User: What is the target, and what is its site like?

Expert: It is a bacterial HTH MarR-type domain-containing protein, possibly just one domain of it. The site is mostly helical and mixes nonpolar and charged side chains.

User: Here is the target sequence: MDTVENRSPFEHHVFLGILRVAETFTRSLTDMLRPFRLTLCQYSVLQALRDTETDGLKCREVGDQLISRDPDITRLLDRLEGRGFISRRREGVDRRVVRAHITAQGLDLLTTIDECVRDLHARCLGHLGHRELTTFSALLKATVEPS

And here is the starting design, a 94-residue minibinder: DFEREIRDLIEELQAVLESGPDRDSRRRAERVLERLQRLSDENRDTSRKASLFRVVVRSFSRQRRRYQSGDEEGRARSRRSALLFLLIMENILS

The two are predicted to dock like this:
């Protein structure tokens, strides 16, 4: 009798705790990005373009890099290009294909933001020891695994 | 007052950048940035604003070295980077 009751309230508590942590970390990252005048979506796009550096991304594929699909991807790219953080080019044999590339100024911005993000991670998680974080990482991975 | 000293240095940097992209302006901008770096290094305040300031100043100082080439392209990039840094710093303080 006790086993079912104990597991049900405990699993519920853990589930809500994960949601609260996710909300807190998302807010913290959004707030940290504010001085850079970047949204989370813009930040994610710049990170994705850095990962493809020379090759860039087809503009139609940029939305696949976002956690939630933003229906105004074209406007997002326009704003980043207007600030000089990306450039868009027609490439290859099919001139209808437009690829987005991160600029040197975009890379410099990300370098600074990466350092701020490391500081944010330390503020959010630095009170946990290495052993605790290793266990936590393994549990998070197990939570998202199939089975 | 740490924040006041930062504001004074940022205002000086803005004035220097507005005077033009010549060699004297670049040298003065470098001296202001060096003073910002020293002020940042000496301050042990753990507040969120102070911590963010130190990270941004450190990152900009590291990136500044890439503009040491002295050619026209390097100088133009250095000026654009300084203007971006100024905007970021003003946003942190506001």
């Amino acid at each position: 009798m006790d086993t079912v009751e104990n597991r049900s309230p405990f699993e519920h508590h853990v589930f809500l705790g994960i949601l609260r942590v996710a909300e807190t970390f998302t807010r913290s990252l959004t707030d940290m990005l504010r001085p850079f005048r970047l949204t989370l979506c813009q930040y994610s796009v710049l990170q994705a373009l850095r990962d493809t550096e020379t090759d860039g991304l087809k503009c139609r594929e940029v939305g696949d890099q976002l956690i939630s699909r933003d229906p105004d991807i074209t406007r997002l790219l326009d704003r980043l290009e207007g600030r000089g953080f990306i450039s868009r080019r027609r490439e290859g044999v099919d001139r209808r294909v437009v690829r987005a590339h991160i600029t040197a100024q975009g890379l410099d911005l990300l370098t600074t933001i990466d350092e701020c993000v490391r500081d944010l991670h330390a503020r959010c998680l630095g009170h946990l020891g290495h052993r605790e974080l290793t266990t936590f990482s393994a549990l998070l991975k197990a939570t998202v695994e199939p089975s | 007052d740490f924040e006041r000293e930062i504001r004074d240095l940022i205002e000086e940097l803005q004035a220097v950048l507005e005077s033009g992209p010549d060699r004297d302006s670049r040298r003065r901008a470098e001296r202001v940035l060096e003073r910002l770096q020293r002020l940042s290094d000496e301050n042990r305040d753990t507040s969120r604003k102070a911590s963010l300031f130190r990270v941004v100043v450190r990152s900009f100082s590291r990136q500044r070295r890439r503009y040491q080439s002295g050619d026209e392209e390097g100088r133009a990039r250095s000026r654009r980077s300084a203007l971006l840094f100024l905007l970021i710093m003003e946003n942190i303080l506001s």

How are mutations judged?

Expert: All structures and binding changes here are computed, with none measured in a lab. Each variant is compared with the reference, the best design so far. That is initially the starting design, which the model cannot place on the target with confidence.

User: Does p.Ser51Arg, in binder helix 3, reduce affinity for the target?

Expert: No, predicted affinity stays about level. A long, positive side chain replaces a small hydroxyl one, but the binding position is uncertain with either, so there are no reliable contacts to compare. The reference is unchanged.

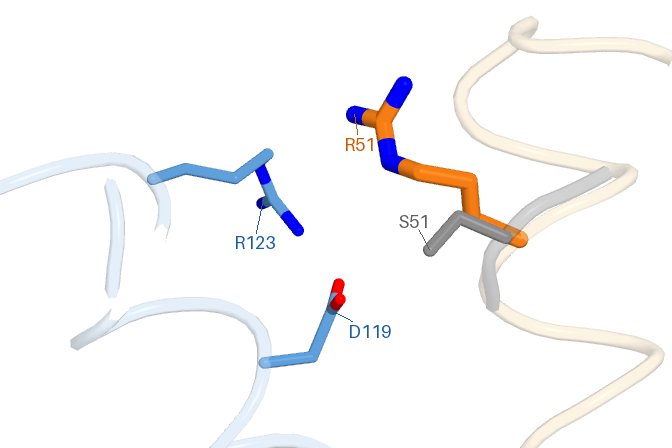
Close-up of p.Ser51Arg with target Asp119 and Arg123, showing the old side chain in gray, the new one in orange and target residues in blue. Dashes in these pictures mark polar contacts in a single prediction; only those that persist from model to model count as bonds in the text.

User: What happens to binding with p.Ile88Trp, in helix 4?

Expert: Predicted binding decreases. Tryptophan is much bulkier than isoleucine, but neither design docks convincingly, so contacts cannot explain the drop. Ile88 stays.

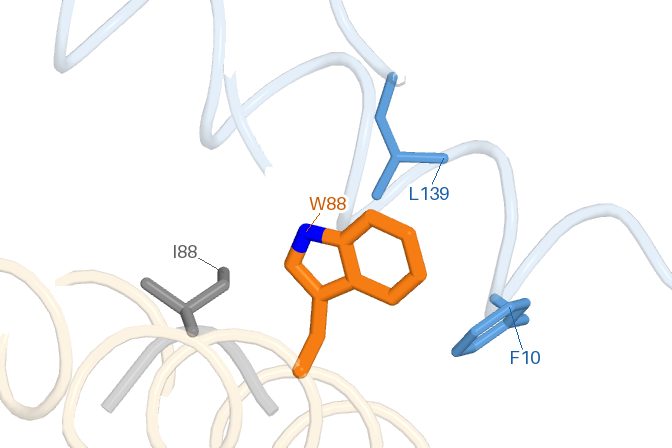
Close-up of p.Ile88Trp with target Phe10 and Leu139, the old binder laid onto the new pose.

User: Where does the p.Leu87Arg variant, also in helix 4, land relative to the reference?

Expert: Above it in the predictions, and it becomes the reference. The binder now takes up a defined position, although Arg87 itself makes no consistent contact with the target. The benefit may be indirect: replacing an exposed nonpolar side chain with a charged one could discourage competing orientations.

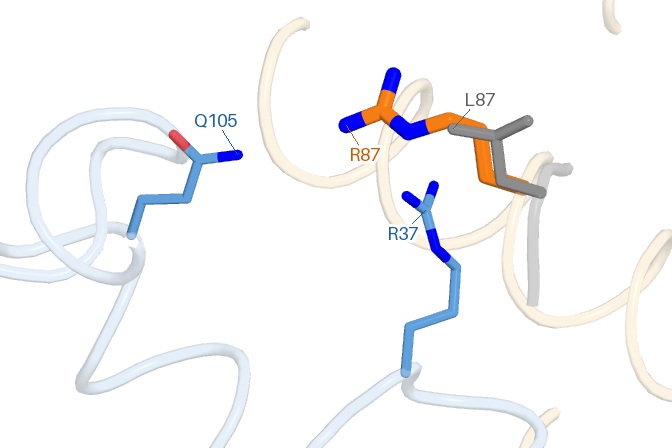
Close-up of p.Leu87Arg with target Arg37 and Gln105.

User: Does p.Ile88Met weaken binding?

Expert: Yes, predicted affinity falls sharply. In the reference, Ile88 rests against target Phe36, and with methionine the docking becomes uncertain again. Both are hydrophobic, so shape probably matters: compact, branched isoleucine may fit where a longer, more flexible chain does not. The mutation is dropped.

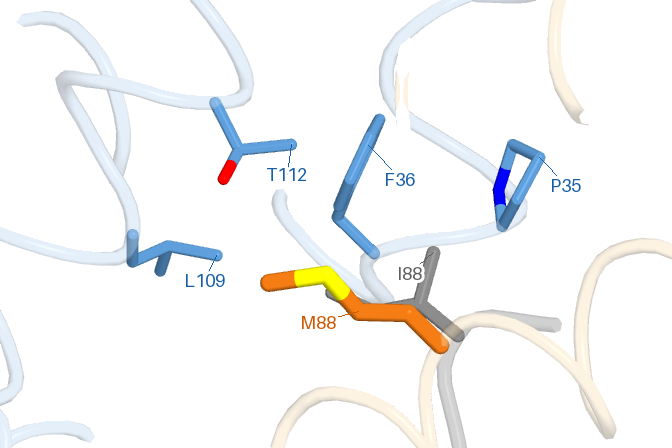
Close-up of p.Ile88Met with target Pro35, Phe36, Leu109 and Thr112.

User: What does p.Ser81Glu do?

Expert: It lowers predicted binding. Ser81, in binder helix 4, hydrogen-bonds to target Asp108, whereas the variant has no dependable placement. Glutamate would replace that hydrogen-bond donor with a negative charge beside another negative charge, a likely cause of the loss. Ser81 stays.

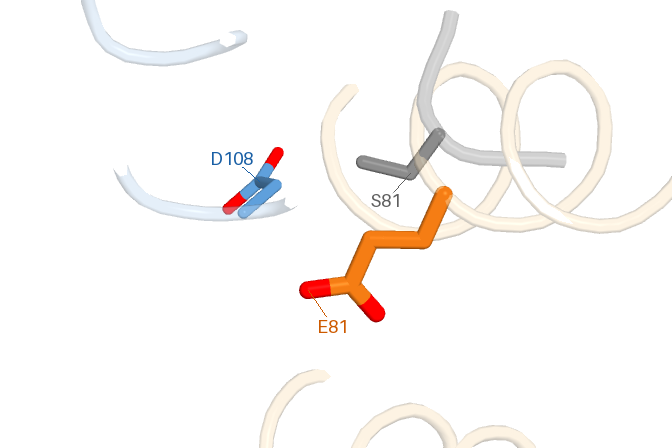
Close-up of p.Ser81Glu with target Asp108.

User: How does p.Gln63Asn, in helix 3, compare with the reference?

Expert: It is predicted to fall far below. Binder Gln63 lies against target Asp108 and Thr111 and hydrogen-bonds to Thr112. Asparagine keeps the amide but is one carbon shorter, and the model no longer settles on a pose. Shorter reach or asparagine's poorer fit in helices could contribute. Gln63 is retained.

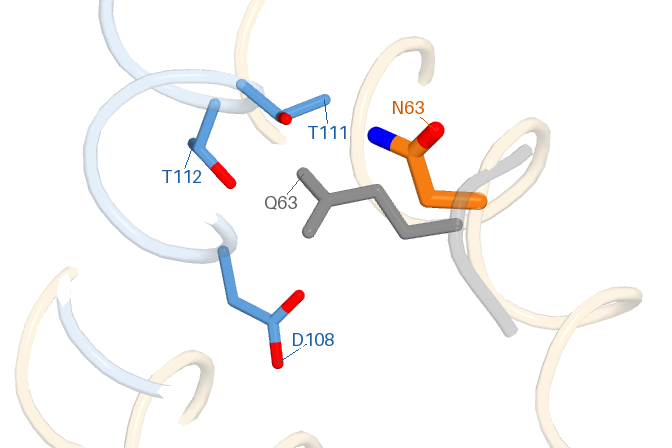
Close-up of p.Gln63Asn with target Asp108, Thr111 and Thr112.

User: Does the opposite swap at another position, p.Asn91Gln, reduce affinity?

Expert: Yes, computed affinity drops steeply. Asn91, near the end of binder helix 4, sits against target Pro35 and hydrogen-bonds to its backbone. With glutamine the placement becomes unreliable. A backbone partner has little freedom to move, so the extra carbon may carry the amide out of position. Asn91 stays.

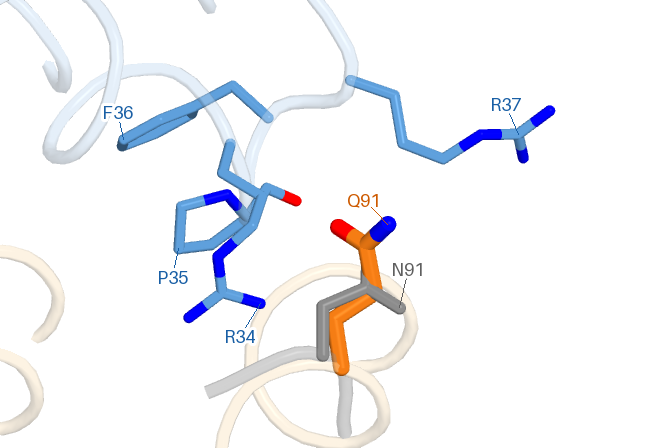
Close-up of p.Asn91Gln with target Arg34, Pro35, Phe36 and Arg37, the variant laid onto the earlier design's pose.

User: What happens with p.Leu52Gln, in helix 3?

Expert: Predicted binding increases, and this variant becomes the reference. Leu52 leans on target Cys116, while Gln52 only grazes Met32 and Pro35. Elsewhere, binder Asn91 gains a backbone hydrogen bond to target Arg34, while binder Ser59 and Gln63 lose their packing against Glu115 and Thr111, respectively. The binder seems to shift slightly, but glutamine's own light contacts do not explain the gain.

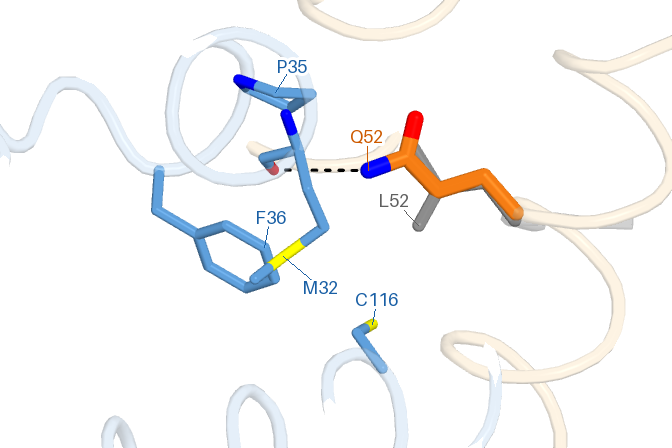
Close-up of p.Leu52Gln with target Met32, Pro35, Phe36 and Cys116.

User: Where does p.Val32Leu, in helix 2, land?

Expert: Far above the reference in the predictions, so it is carried forward along with Arg87 and Gln52. Neither valine nor leucine here makes a lasting target contact. Yet binder Thr46 and Ser47, in the loop before helix 3, gain backbone hydrogen bonds to target Arg123, and binder Arg48 packs against it too. Meanwhile, binder Gln63 loses its hydrogen bonds to Thr112 and the Asp108 backbone, and binder Tyr67 loses one to Asp108. Leucine is larger and better suited to helices, so it may alter the binder's internal packing in a way that presents the loop to Arg123.

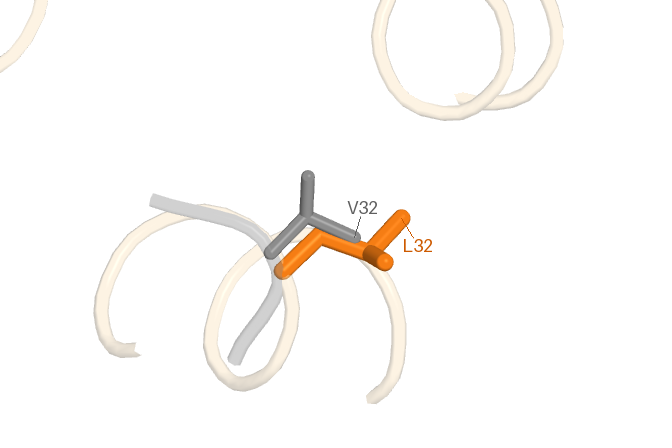
Close-up of p.Val32Leu, the old binder laid onto the new pose, with no target residue near enough to draw.

User: Does p.Gln63Leu lower affinity?

Expert: Yes, the predicted loss is large, and the mutation is dropped. Gln63 now only brushes target Asp108, yet leucine leaves the binder without a clear pose. So light a contact hardly accounts for that. Since asparagine also fares badly, the position may need both glutamine's length and its polarity.

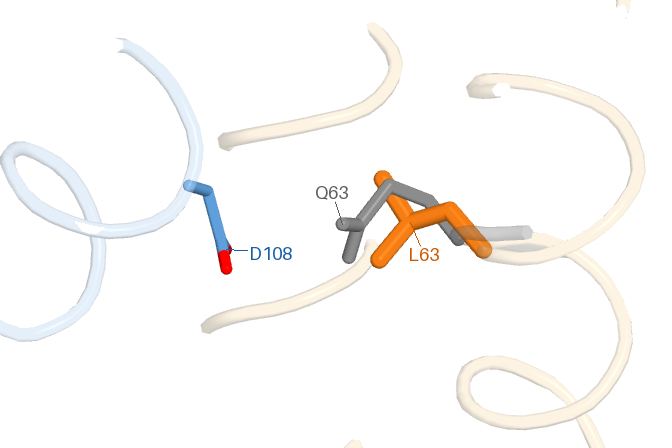
Close-up of p.Gln63Leu with target Asp108, the variant laid onto the earlier design's pose.

User: What does p.Asn91Asp do to binding?

Expert: Predicted binding decreases. Asp91 still lies against target Pro35 and adds a salt bridge with Arg37, but the hydrogen bond to the Pro35 backbone is gone. Binder Gln52 also loses the packing against Cys116 that it has in the current reference. Aspartate matches asparagine's size but cannot donate a hydrogen bond, and the salt bridge apparently does not compensate. Together with the glutamine result, this suggests a need for a short donor. Asn91 stays.

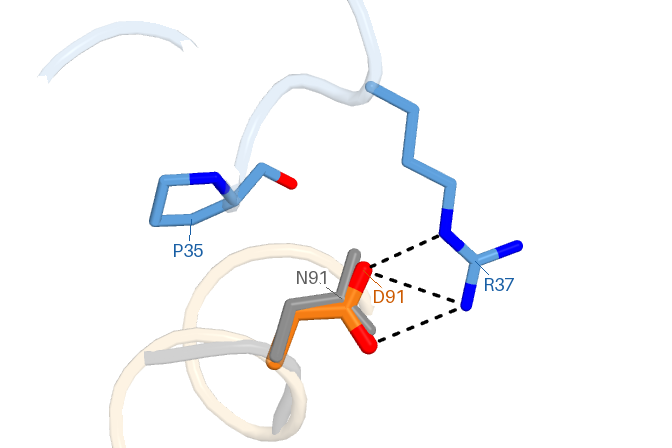
Close-up of p.Asn91Asp with target Pro35 and Arg37.

User: How does p.Arg58Glu, in helix 3, rank against the reference?

Expert: Far below it, as modelled. Binder Arg58 forms a salt bridge with target Glu115, whereas Glu58 finds no stable partner and is probably repelled. The interface rearranges: binder Ser51 trades its hydrogen bond to Arg123 for one to Asp119, Arg48 comes off Arg123, and Gln52 leaves Cys116. New contacts from binder Val56 to Thr112 and from Gln63 to the Asp108 backbone do not appear to make up the loss. Arg58 is kept.

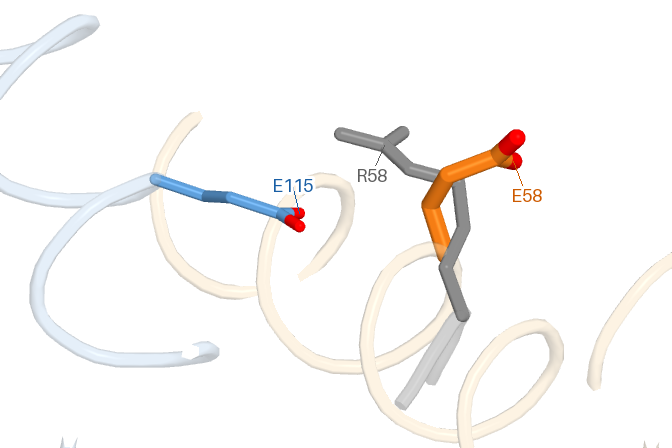
Close-up of p.Arg58Glu with target Glu115.

User: Does p.Ser51Arg reduce affinity when made in the current reference?

Expert: Yes, this time predicted affinity decreases. Ser51 hydrogen-bonds to target Arg123. Arg51 forms a salt bridge with Asp119, but also presses its positive charge close to Arg123. The backbone bonds from binder Thr46 and Ser47 to Arg123 disappear, as does Gln52's packing on Cys116, though binder Gln63 regains contacts with Asp108 and Thr112. The same mutation may be neutral in the starting design because there is no settled interface to disturb. Ser51 stays.

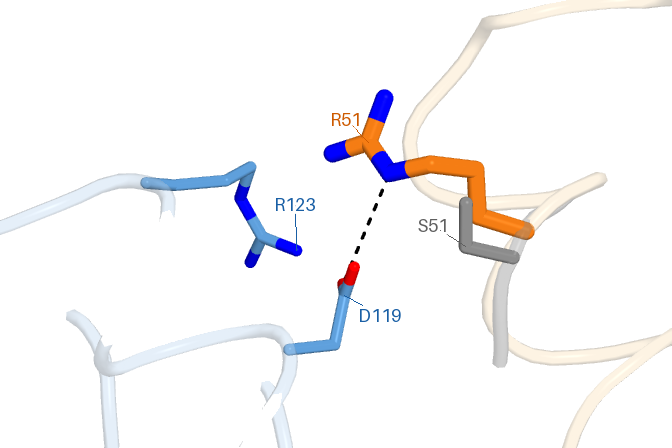
Close-up of p.Ser51Arg with target Asp119 and Arg123.

User: What happens with p.Arg87Ile?

Expert: Predicted binding decreases greatly. Arg87 has no regular partner on the target, yet isoleucine leaves the docking unresolved, as the original leucine does. Direct contacts offer no explanation, but both results fit the idea that a nonpolar side chain here encourages other arrangements. Arg87 remains.

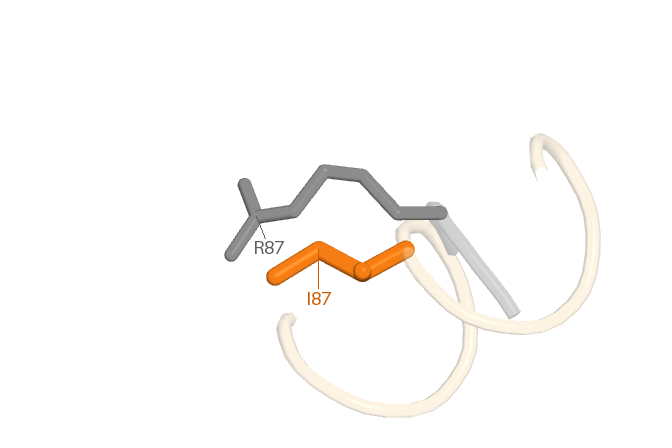
Close-up of p.Arg87Ile, with no target residue near enough to draw.

User: Where does the p.Gln52Lys variant land?

Expert: Far below the reference in predicted binding. By now, Gln52 hydrogen-bonds to the backbone of target Met32 and packs against Cys116. Lys52 merely skims Asp31, Met32 and Pro35. Binder Thr46, Ser47 and Arg48 lose their hold on Arg123, with Arg48 left near it as a like charge, although Gln63 recovers its bond to Thr112. A neutral amide seems to suit this partly nonpolar spot better than either a charged amine or purely hydrophobic leucine. Gln52 stays.

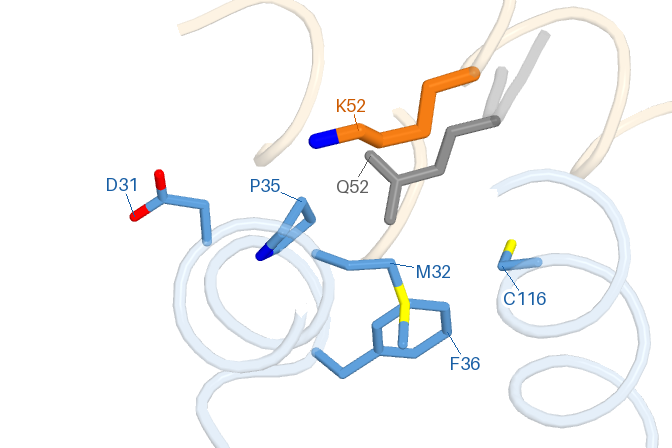
Close-up of p.Gln52Lys with target Asp31, Met32, Pro35, Phe36 and Cys116.

User: Which design is best overall?

Expert: The one combining p.Leu87Arg, p.Leu52Gln and p.Val32Leu. It is predicted to bind far better than the starting design, with a confidently modelled interface.

Its sequence is: DFEREIRDLIEELQAVLESGPDRDSRRRAERLLERLQRLSDENRDTSRKASQFRVVVRSFSRQRRRYQSGDEEGRARSRRSALLFLRIMENILS

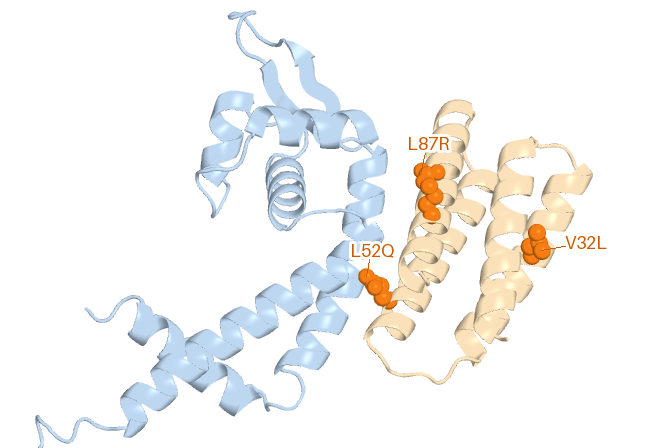
The whole final complex, with the target in pale blue, the binder in pale orange and side chains that differ from the start as orange spheres.

User: What does this target want from a binder?

Expert: The predictions favor binder helices 3 and 4 lying across the site, with positive side chains facing its acidic residues: Arg58 and Arg62 at target Glu115, and Arg66 and Arg77 at Asp108. Of these, only Arg58 is tested by mutation. Small hydroxyl side chains supply hydrogen bonds, from Ser81 to Asp108, Ser59 to Thr112 and Ser51 to Arg123, which also engages the binder backbone at Thr46 and Ser47.

Neutral amides of the right length meet the target backbone, Gln52 at Met32 and Asn91 at Pro35. Nonpolar packing comes from branched Ile88 on target Pro35 and Phe36, supported by binder Val55, Leu84, Phe85 and Ile92. Binder Leu32, Gln63 and Arg87 are also favored, despite little or no direct contact.

The predictions disfavor acidic residues facing Asp108 or Glu115, positive charges at binder positions 51 and 52, leucine or isoleucine at 87, and reshaped side chains at 63, 88 or 91. They also argue against gaining a salt bridge at the cost of well-placed hydrogen bonds.